User: The site I'm looking at poses an awkward chemical problem: greasy side chains (V27, L82, I89) sit right beside acidic ones (E31, E86, D90), so a binder has to bury oil and satisfy charge in the same small patch. The target is CzrA, an HTH-type transcriptional repressor from Alphaproteobacteria, possibly just one domain of it. The binder is a nanobody. Here are the sequences I'm starting from.
Target: MATEHQLELAAAMFKALADPLRLRTLVLLAEKERGVSELAEIEAEKIGTVSARLKVLLTARLVKRRREGQNAIYSIADHHVLALVENAIDHACHH
Starting nanobody: QVQLQESGGGLVQAGGSLRLSCAASGRTSSNFTMGWFRQAPGKEREFVAAIMLLTGSTYDADSVKGRFAISRDNAKNTVYLQMNSLKPEDTAVYYCAASKSLNIDRFREDADYWGQGTQVTVSS

Co-folded model of the target and the binder:
């Protein structure tokens, strides 16, 4: 089917988002780009734990990575992913 | 819709301080970014400071870093801009702004809701 591949890609994105800790990391990257050490400090977790979480998000194409010297800098992948995260948080918030 | 009302502007001597307030009403949410922009006559509007209500993260323009501090009172749906060590260059109309965007760069470019503005004049 012409849309089956697109549905599989979308489902994989939602599966990657179905974890509060991955979603929290993604929210921090929605705010601005950050390195692994900064994320580990903010989230009060080991660098290895945060790195593993980022790999899942990267594979799901929810974040992107660039080099800055010897450091990897992560950011939200694009404005579509940003809108997805913003809408999900907006829907979940009560007011 | 969200309505924003600024207060606290006025005339102050160089080196002095002012505190701006922005009260939000209407369909507000804890996931808003709120902040301040300013525009001097004949200049483009520029970002001053923002606070991400969801996380409490704050962001300041380099030109005001160390002198201005943004804060919030979620119980009153109000954000504040404490402006210290004011300079004549800080003279501008200050606008409160709000957005559902979680991204600081998007907020810096534009926001969804705007107040009417309050004049701040710093005399030498």

Advisor: Two things to settle first. Numbers simply count along each chain as shown, not by an antibody scheme. And every structure and every verdict on binding here is computed from a modelled interface, not measured. In the starting model, CDR2 reaches E31 through S57, T55 and Y59, while CDR3 lies along the helices carrying A30, L82 and E86. Each mutation is made on the baseline, the best design so far.

User: I'm deciding whether to order the L54→I variant. Does it bind better or worse than the baseline?

Advisor: Better; predicted binding improves, and I54 joins the baseline. In CDR2, L54 touches the target's V27 and I89; I54 keeps only I89. Elsewhere, binder K100 loses its salt bridge to D90, while F32 in CDR1 now packs against E86, I89 and D90. Perhaps the aromatic ring's new contacts outweigh the lost charge pair.

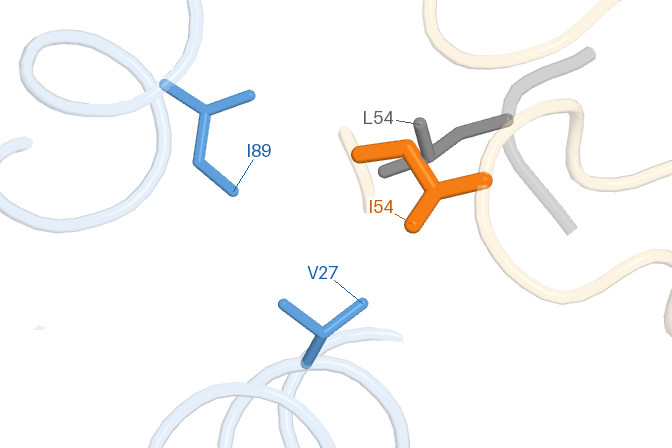
L54→I in close-up, with the old side chain gray, the new one orange and target residues V27 and I89 blue. The close-ups each come from a single predicted structure, whose polar contacts are dashed; the text counts only contacts that most of the models share.

User: Would you keep the S57→T variant or drop it?

Advisor: Keep it; modelled binding improves, and T57 enters the baseline. This CDR2 residue hydrogen-bonds to the target's E31 before and after, since both side chains carry a hydroxyl. Threonine's additional methyl may help near greasy neighbors, but the contacts themselves don't show why it wins.

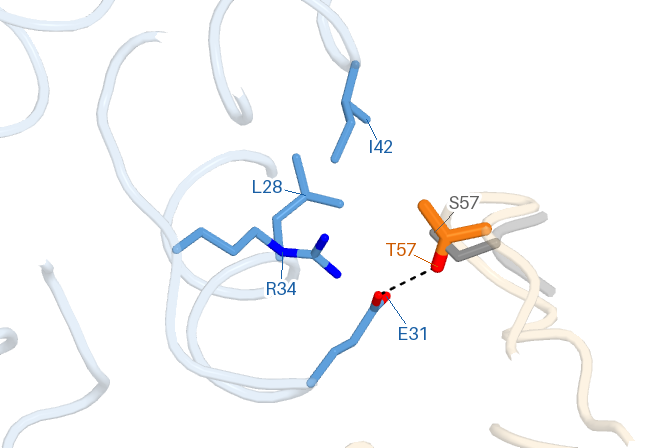
S57→T in close-up, with target residues L28, E31, R34 and I42.

User: Should I expect A111→P to leave binding intact, or change it?

Advisor: Change it, for the worse, by prediction; the baseline keeps A111. This residue is in CDR3 and has no steady contact with the target as either alanine or proline, so any effect is indirect. In the model, S29 gains a hydrogen bond to D90 and N31 one to the backbone of E86, but S30 loses its own to D90 and F32 comes away from E86 and I89. Losing that greasy packing may be what costs.

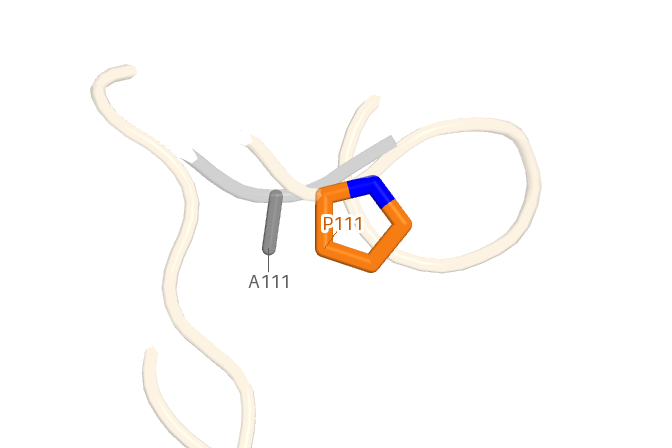
A111→P in close-up, with no target residue near enough to be drawn.

User: Would Y59→P/L102→A/N103→G be a step backward for this binder?

Advisor: Yes, a big one; predicted binding worsens sharply, and the baseline stands. Beforehand, Y59 in CDR2 hydrogen-bonds to E31 and R34 and packs on K32. In CDR3, L102 nestles against V27, A30 and E86 and its backbone bonds to E86, while N103 hydrogen-bonds to the backbone of A30. The model can't place any of the three replacements reliably. All of them strip away side chain that was making contact, a likely reason for the drop, though the step can't say which loss matters most.

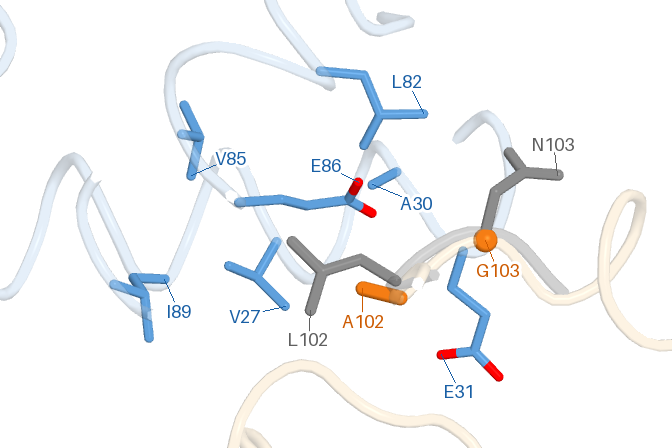
L102→A/N103→G in close-up, with target residues V27, A30, E31, L82, V85, E86 and I89.

User: Tighter or looser binding after D110→N?

Advisor: Neither, really; predicted binding is about the same, and D110 stays. This CDR3 position has no steady target contact with either side chain. Removing its negative charge therefore seems to matter little to the interface.

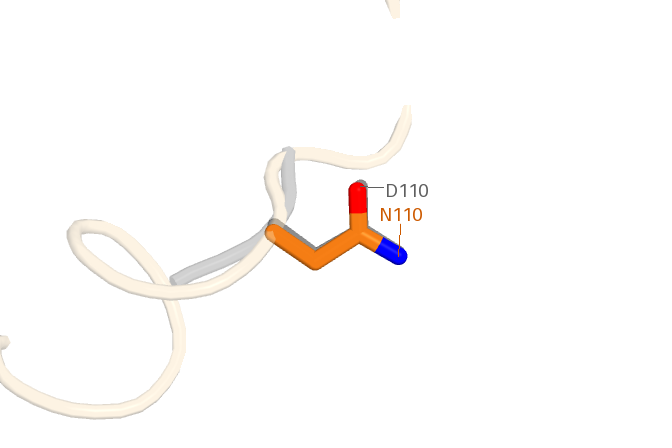
D110→N in close-up, with no target residue near enough to be drawn.

User: I'm deciding about F32→Y too. Better or worse than the baseline?

Advisor: Worse; binding is predicted to drop, so F32 stays. In CDR1, F32 packs on E86, I89 and D90. Y32 holds on to I89 and gains a hydrogen bond to the backbone of D90, but its packing on E86 and D90 goes. The added hydroxyl makes the ring more polar, which may suit this partly greasy spot less well.

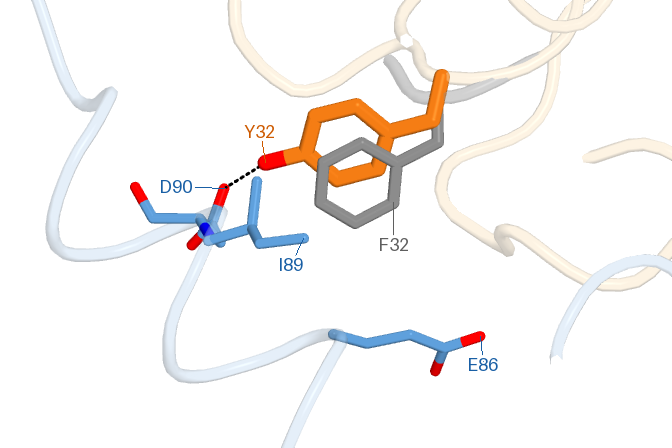
F32→Y in close-up, with target residues E86, I89 and D90.

User: Would you keep S99→G/D110→N/A111→P or drop it?

Advisor: Keep it; computed binding improves, and all three mutations enter the baseline. They all sit in CDR3, and none of the old or new residues touches the target steadily, so the contacts don't explain the gain. D110→N alone made no real difference and A111→P alone looked worse. That points to S99→G or to the combination, but S99→G hasn't been tested by itself.

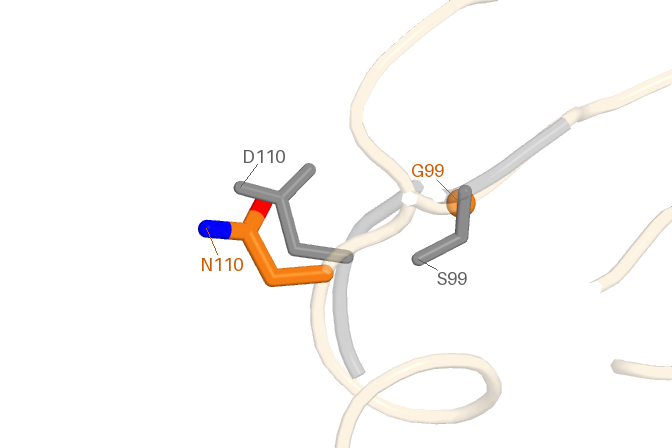
S99→G/D110→N in close-up, with no target residue near enough to be drawn.

User: Should I expect L102→Y/N103→H/I104→H to leave binding intact, or change it?

Advisor: Change it, much for the worse, according to the model; the baseline holds. L102 and N103 make the contacts already described, and I104 pairs backbone to backbone with E31. None of the three new residues gets a trustworthy position. Swapping two greasy side chains for more polar, aromatic ones may fit this pocket poorly, but the blame can't be divided here.

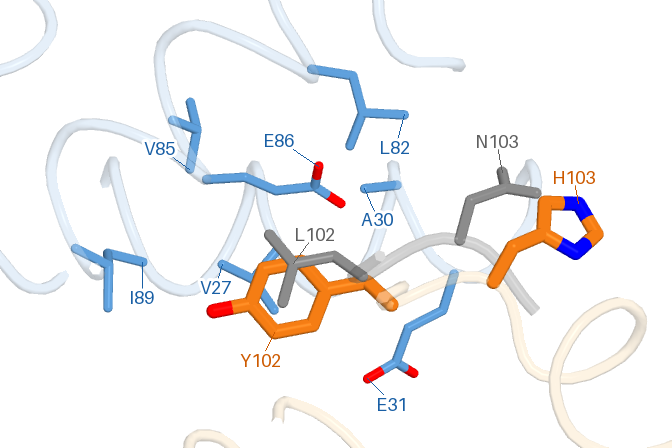
L102→Y/N103→H in close-up, with target residues V27, A30, E31, L82, V85, E86 and I89.

User: Would L102→Y by itself be a step backward?

Advisor: Yes, predicted binding worsens greatly, and L102 remains. This time the new side chain is placed: Y102 still packs on V27 and E86, adds I89 and keeps its backbone hydrogen bond to E86. It loses A30, though, and F32 and I54 both lose their hold on I89. The likely reason is size: the larger ring takes up room its neighbors were using.

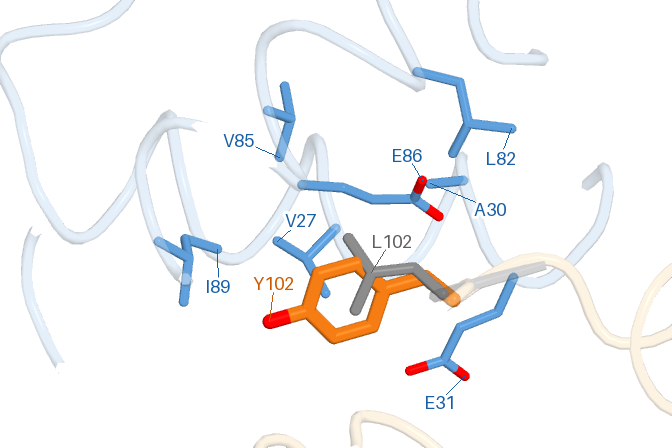
L102→Y in close-up, with target residues V27, A30, E31, L82, V85, E86 and I89.

User: Tighter or looser binding after S101→L?

Advisor: Looser, and by a wide margin in the prediction; S101 stays. In CDR3, S101 hydrogen-bonds to the target's E86. L101 has no steady contact, F32 leaves E86 and I89, and L102 leaves A30. New contacts from N31 to D90 and C93, and from Y59 to E31, don't rescue it. A plausible cause is that leucine can't offer acidic E86 a hydrogen bond.

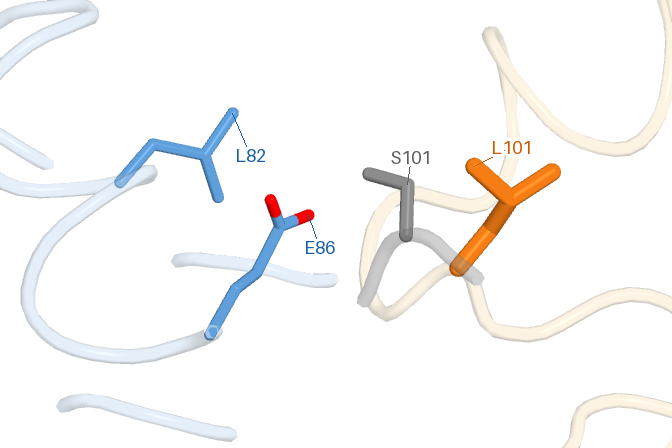
S101→L in close-up, with target residues L82 and E86.

User: I'm deciding whether to order M52→A. Better or worse than the baseline?

Advisor: Better; modelled binding improves, and A52 joins the baseline. M52 in CDR2 lies against E31, and the much smaller A52 still does. Around it, T57 now reaches I42 and Y59 packs on E31 as well. Perhaps a short side chain leaves these neighbors more room beside the glutamate.

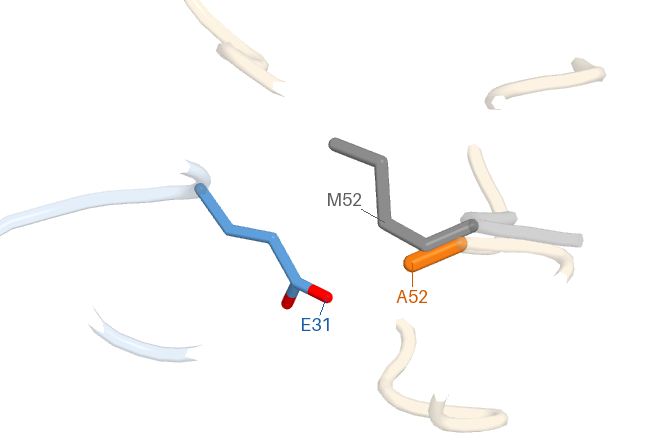
M52→A in close-up, with target residue E31.

User: Would you keep F32→M or drop it?

Advisor: Drop it; binding is predicted to suffer, so F32 stays. F32 packs on E86 and I89, whereas M32 finds no steady contact. S29 and N31 pick up hydrogen bonds to D90 and the backbone of E86, and N31 packs on I89, yet I104 loses its packing on E31 and R106 its packing on L82. Methionine is greasy but lacks the flat aromatic ring, which may be what this spot rewards.

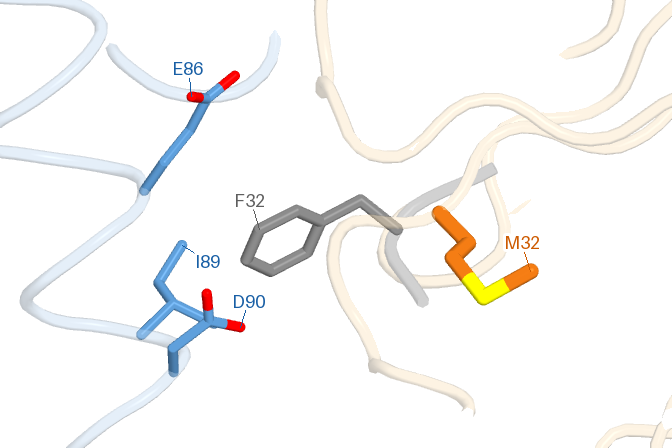
F32→M in close-up, with target residues E86, I89 and D90.

User: Should I expect S101→A to leave binding intact, or change it?

Advisor: Change it, for the worse, on the model's evidence; the baseline keeps S101. Alanine is close to serine in size but has no hydroxyl, so the hydrogen bond to E86 disappears and only a faint contact is left. R106 also loses L82. The missing hydrogen bond is the simplest explanation.

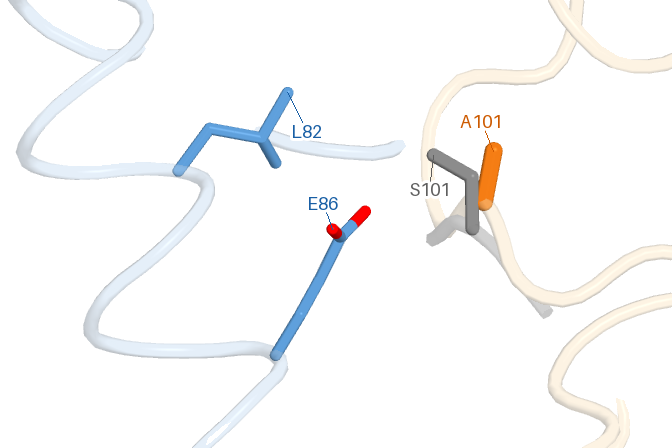
S101→A in close-up, with target residues L82 and E86.

User: Would R27→K/N103→D/R106→H be a step backward?

Advisor: Yes, predicted binding worsens severely, and the baseline is unchanged. R27 in CDR1 only grazes H94, and K27 has no steady contact. In CDR3, N103 gives up its hydrogen bond to the backbone of A30 for weak touches as D103, and H106 no longer packs on L82. F32 also lets go of E86 and I89. An added negative charge at 103, near E31 and E86, could well repel, but the three mutations aren't separated.

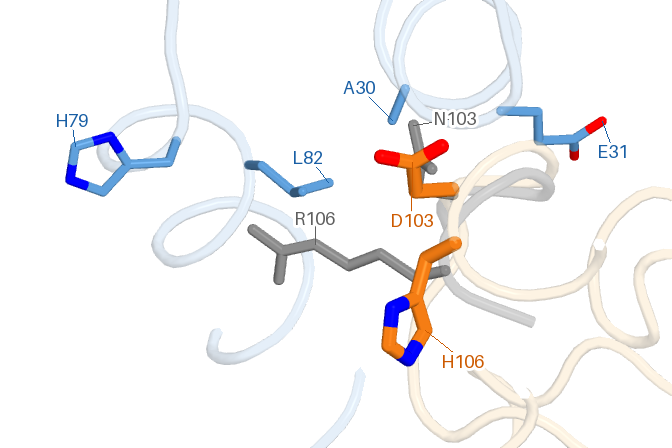
N103→D/R106→H in close-up, with target residues A30, E31, H79 and L82.

User: Tighter or looser binding after S101→P?

Advisor: Looser, again by a large predicted margin, so S101 stays. P101 merely brushes E86, F32 loses E86 and I89, and L102 loses V27. R106 does form a salt bridge with E86, but that doesn't make up for the damage. Like alanine and leucine, proline has no side-chain hydroxyl to bond with E86.

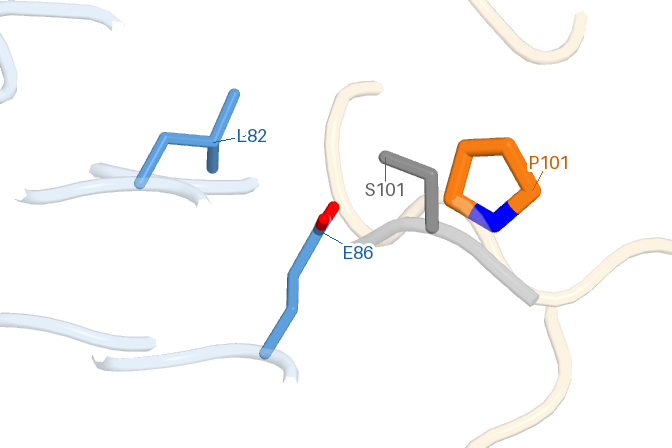
S101→P in close-up, with target residues L82 and E86.

User: What about I54→L, back to the original residue? Better or worse than the baseline?

Advisor: Neither; predicted binding is about the same, and I54 stays. Both side chains pack on I89. They are equally greasy and similar in size, so the earlier advantage of isoleucine may depend on the surrounding sequence, which has changed since.

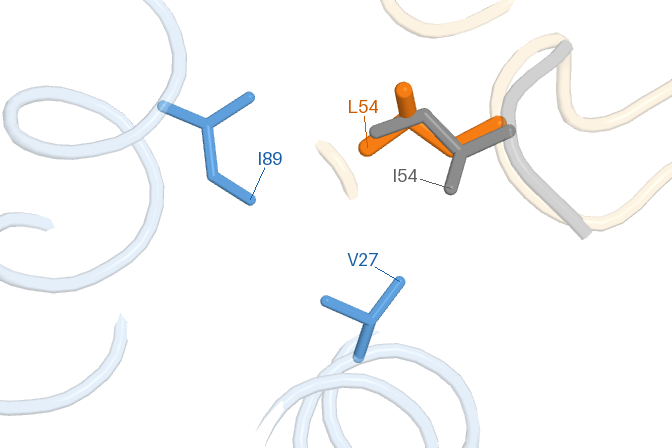
I54→L in close-up, with target residues V27 and I89.

User: Would you keep S30→H or drop it?

Advisor: Either way; binding isn't predicted to shift, and the baseline keeps S30. In CDR1, S30 hydrogen-bonds to D90. H30 does the same and packs on D90 too, but that extra contact brings no predicted gain.

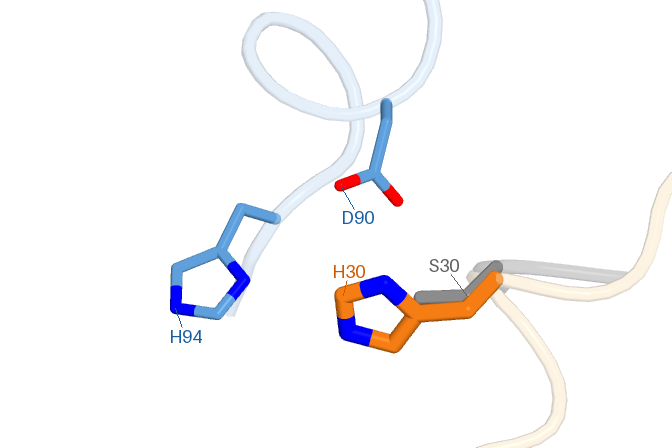
S30→H in close-up, with target residues D90 and H94.

User: So which design comes out on top?

Advisor: The baseline as it now stands, carrying L54→I, S57→T, M52→A and S99→G/D110→N/A111→P. It is predicted to bind far better than the starting nanobody, with a confidently modelled interface, though whether it really binds is unknown.
Best design: QVQLQESGGGLVQAGGSLRLSCAASGRTSSNFTMGWFRQAPGKEREFVAAIALITGTTYDADSVKGRFAISRDNAKNTVYLQMNSLKPEDTAVYYCAAGKSLNIDRFRENPDYWGQGTQVTVSS

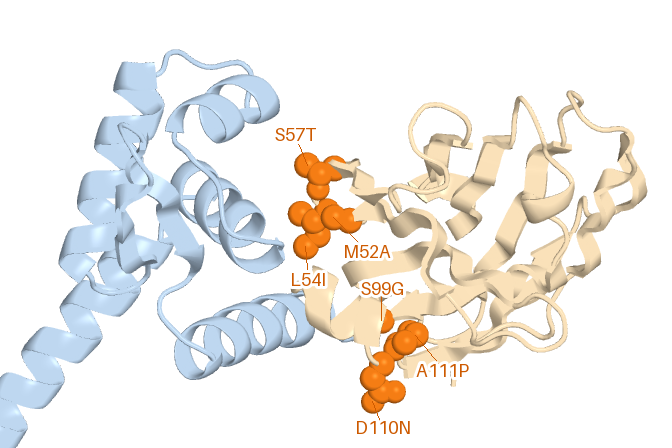
The whole complex, with the target pale blue, the binder pale orange and the side chains that differ from the start shown as orange spheres.

User: What does this target want from a binder, then?

Advisor: The predictions favor a greasy core ringed by hydrogen bonds to the acids. At 102, they favor leucine against V27 and A30: tyrosine is too costly, and alanine failed only in company. At 32, they favor phenylalanine over tyrosine or methionine, for packing on E86 and I89. Position 54 wants a medium-sized greasy residue facing I89, either isoleucine or leucine.

For the acids, 101 wants serine's small hydroxyl for E86; alanine, leucine and proline all lose. Threonine at 57 and T55 serve E31, a small alanine suits 52, and either serine or histidine can answer D90 from 30. Y59, N103, I104 and R106 also make contacts worth keeping, but they were changed only in groups, so their individual weight is unproven.

Avoid bulk at 102, lost hydroxyls at 101 and, more tentatively, new negative charge near E31 and E86. Be careful, too, with CDR3 residues that never touch the target: A111→P looks harmful alone yet sits in a winning trio, so such mutations are best judged in context.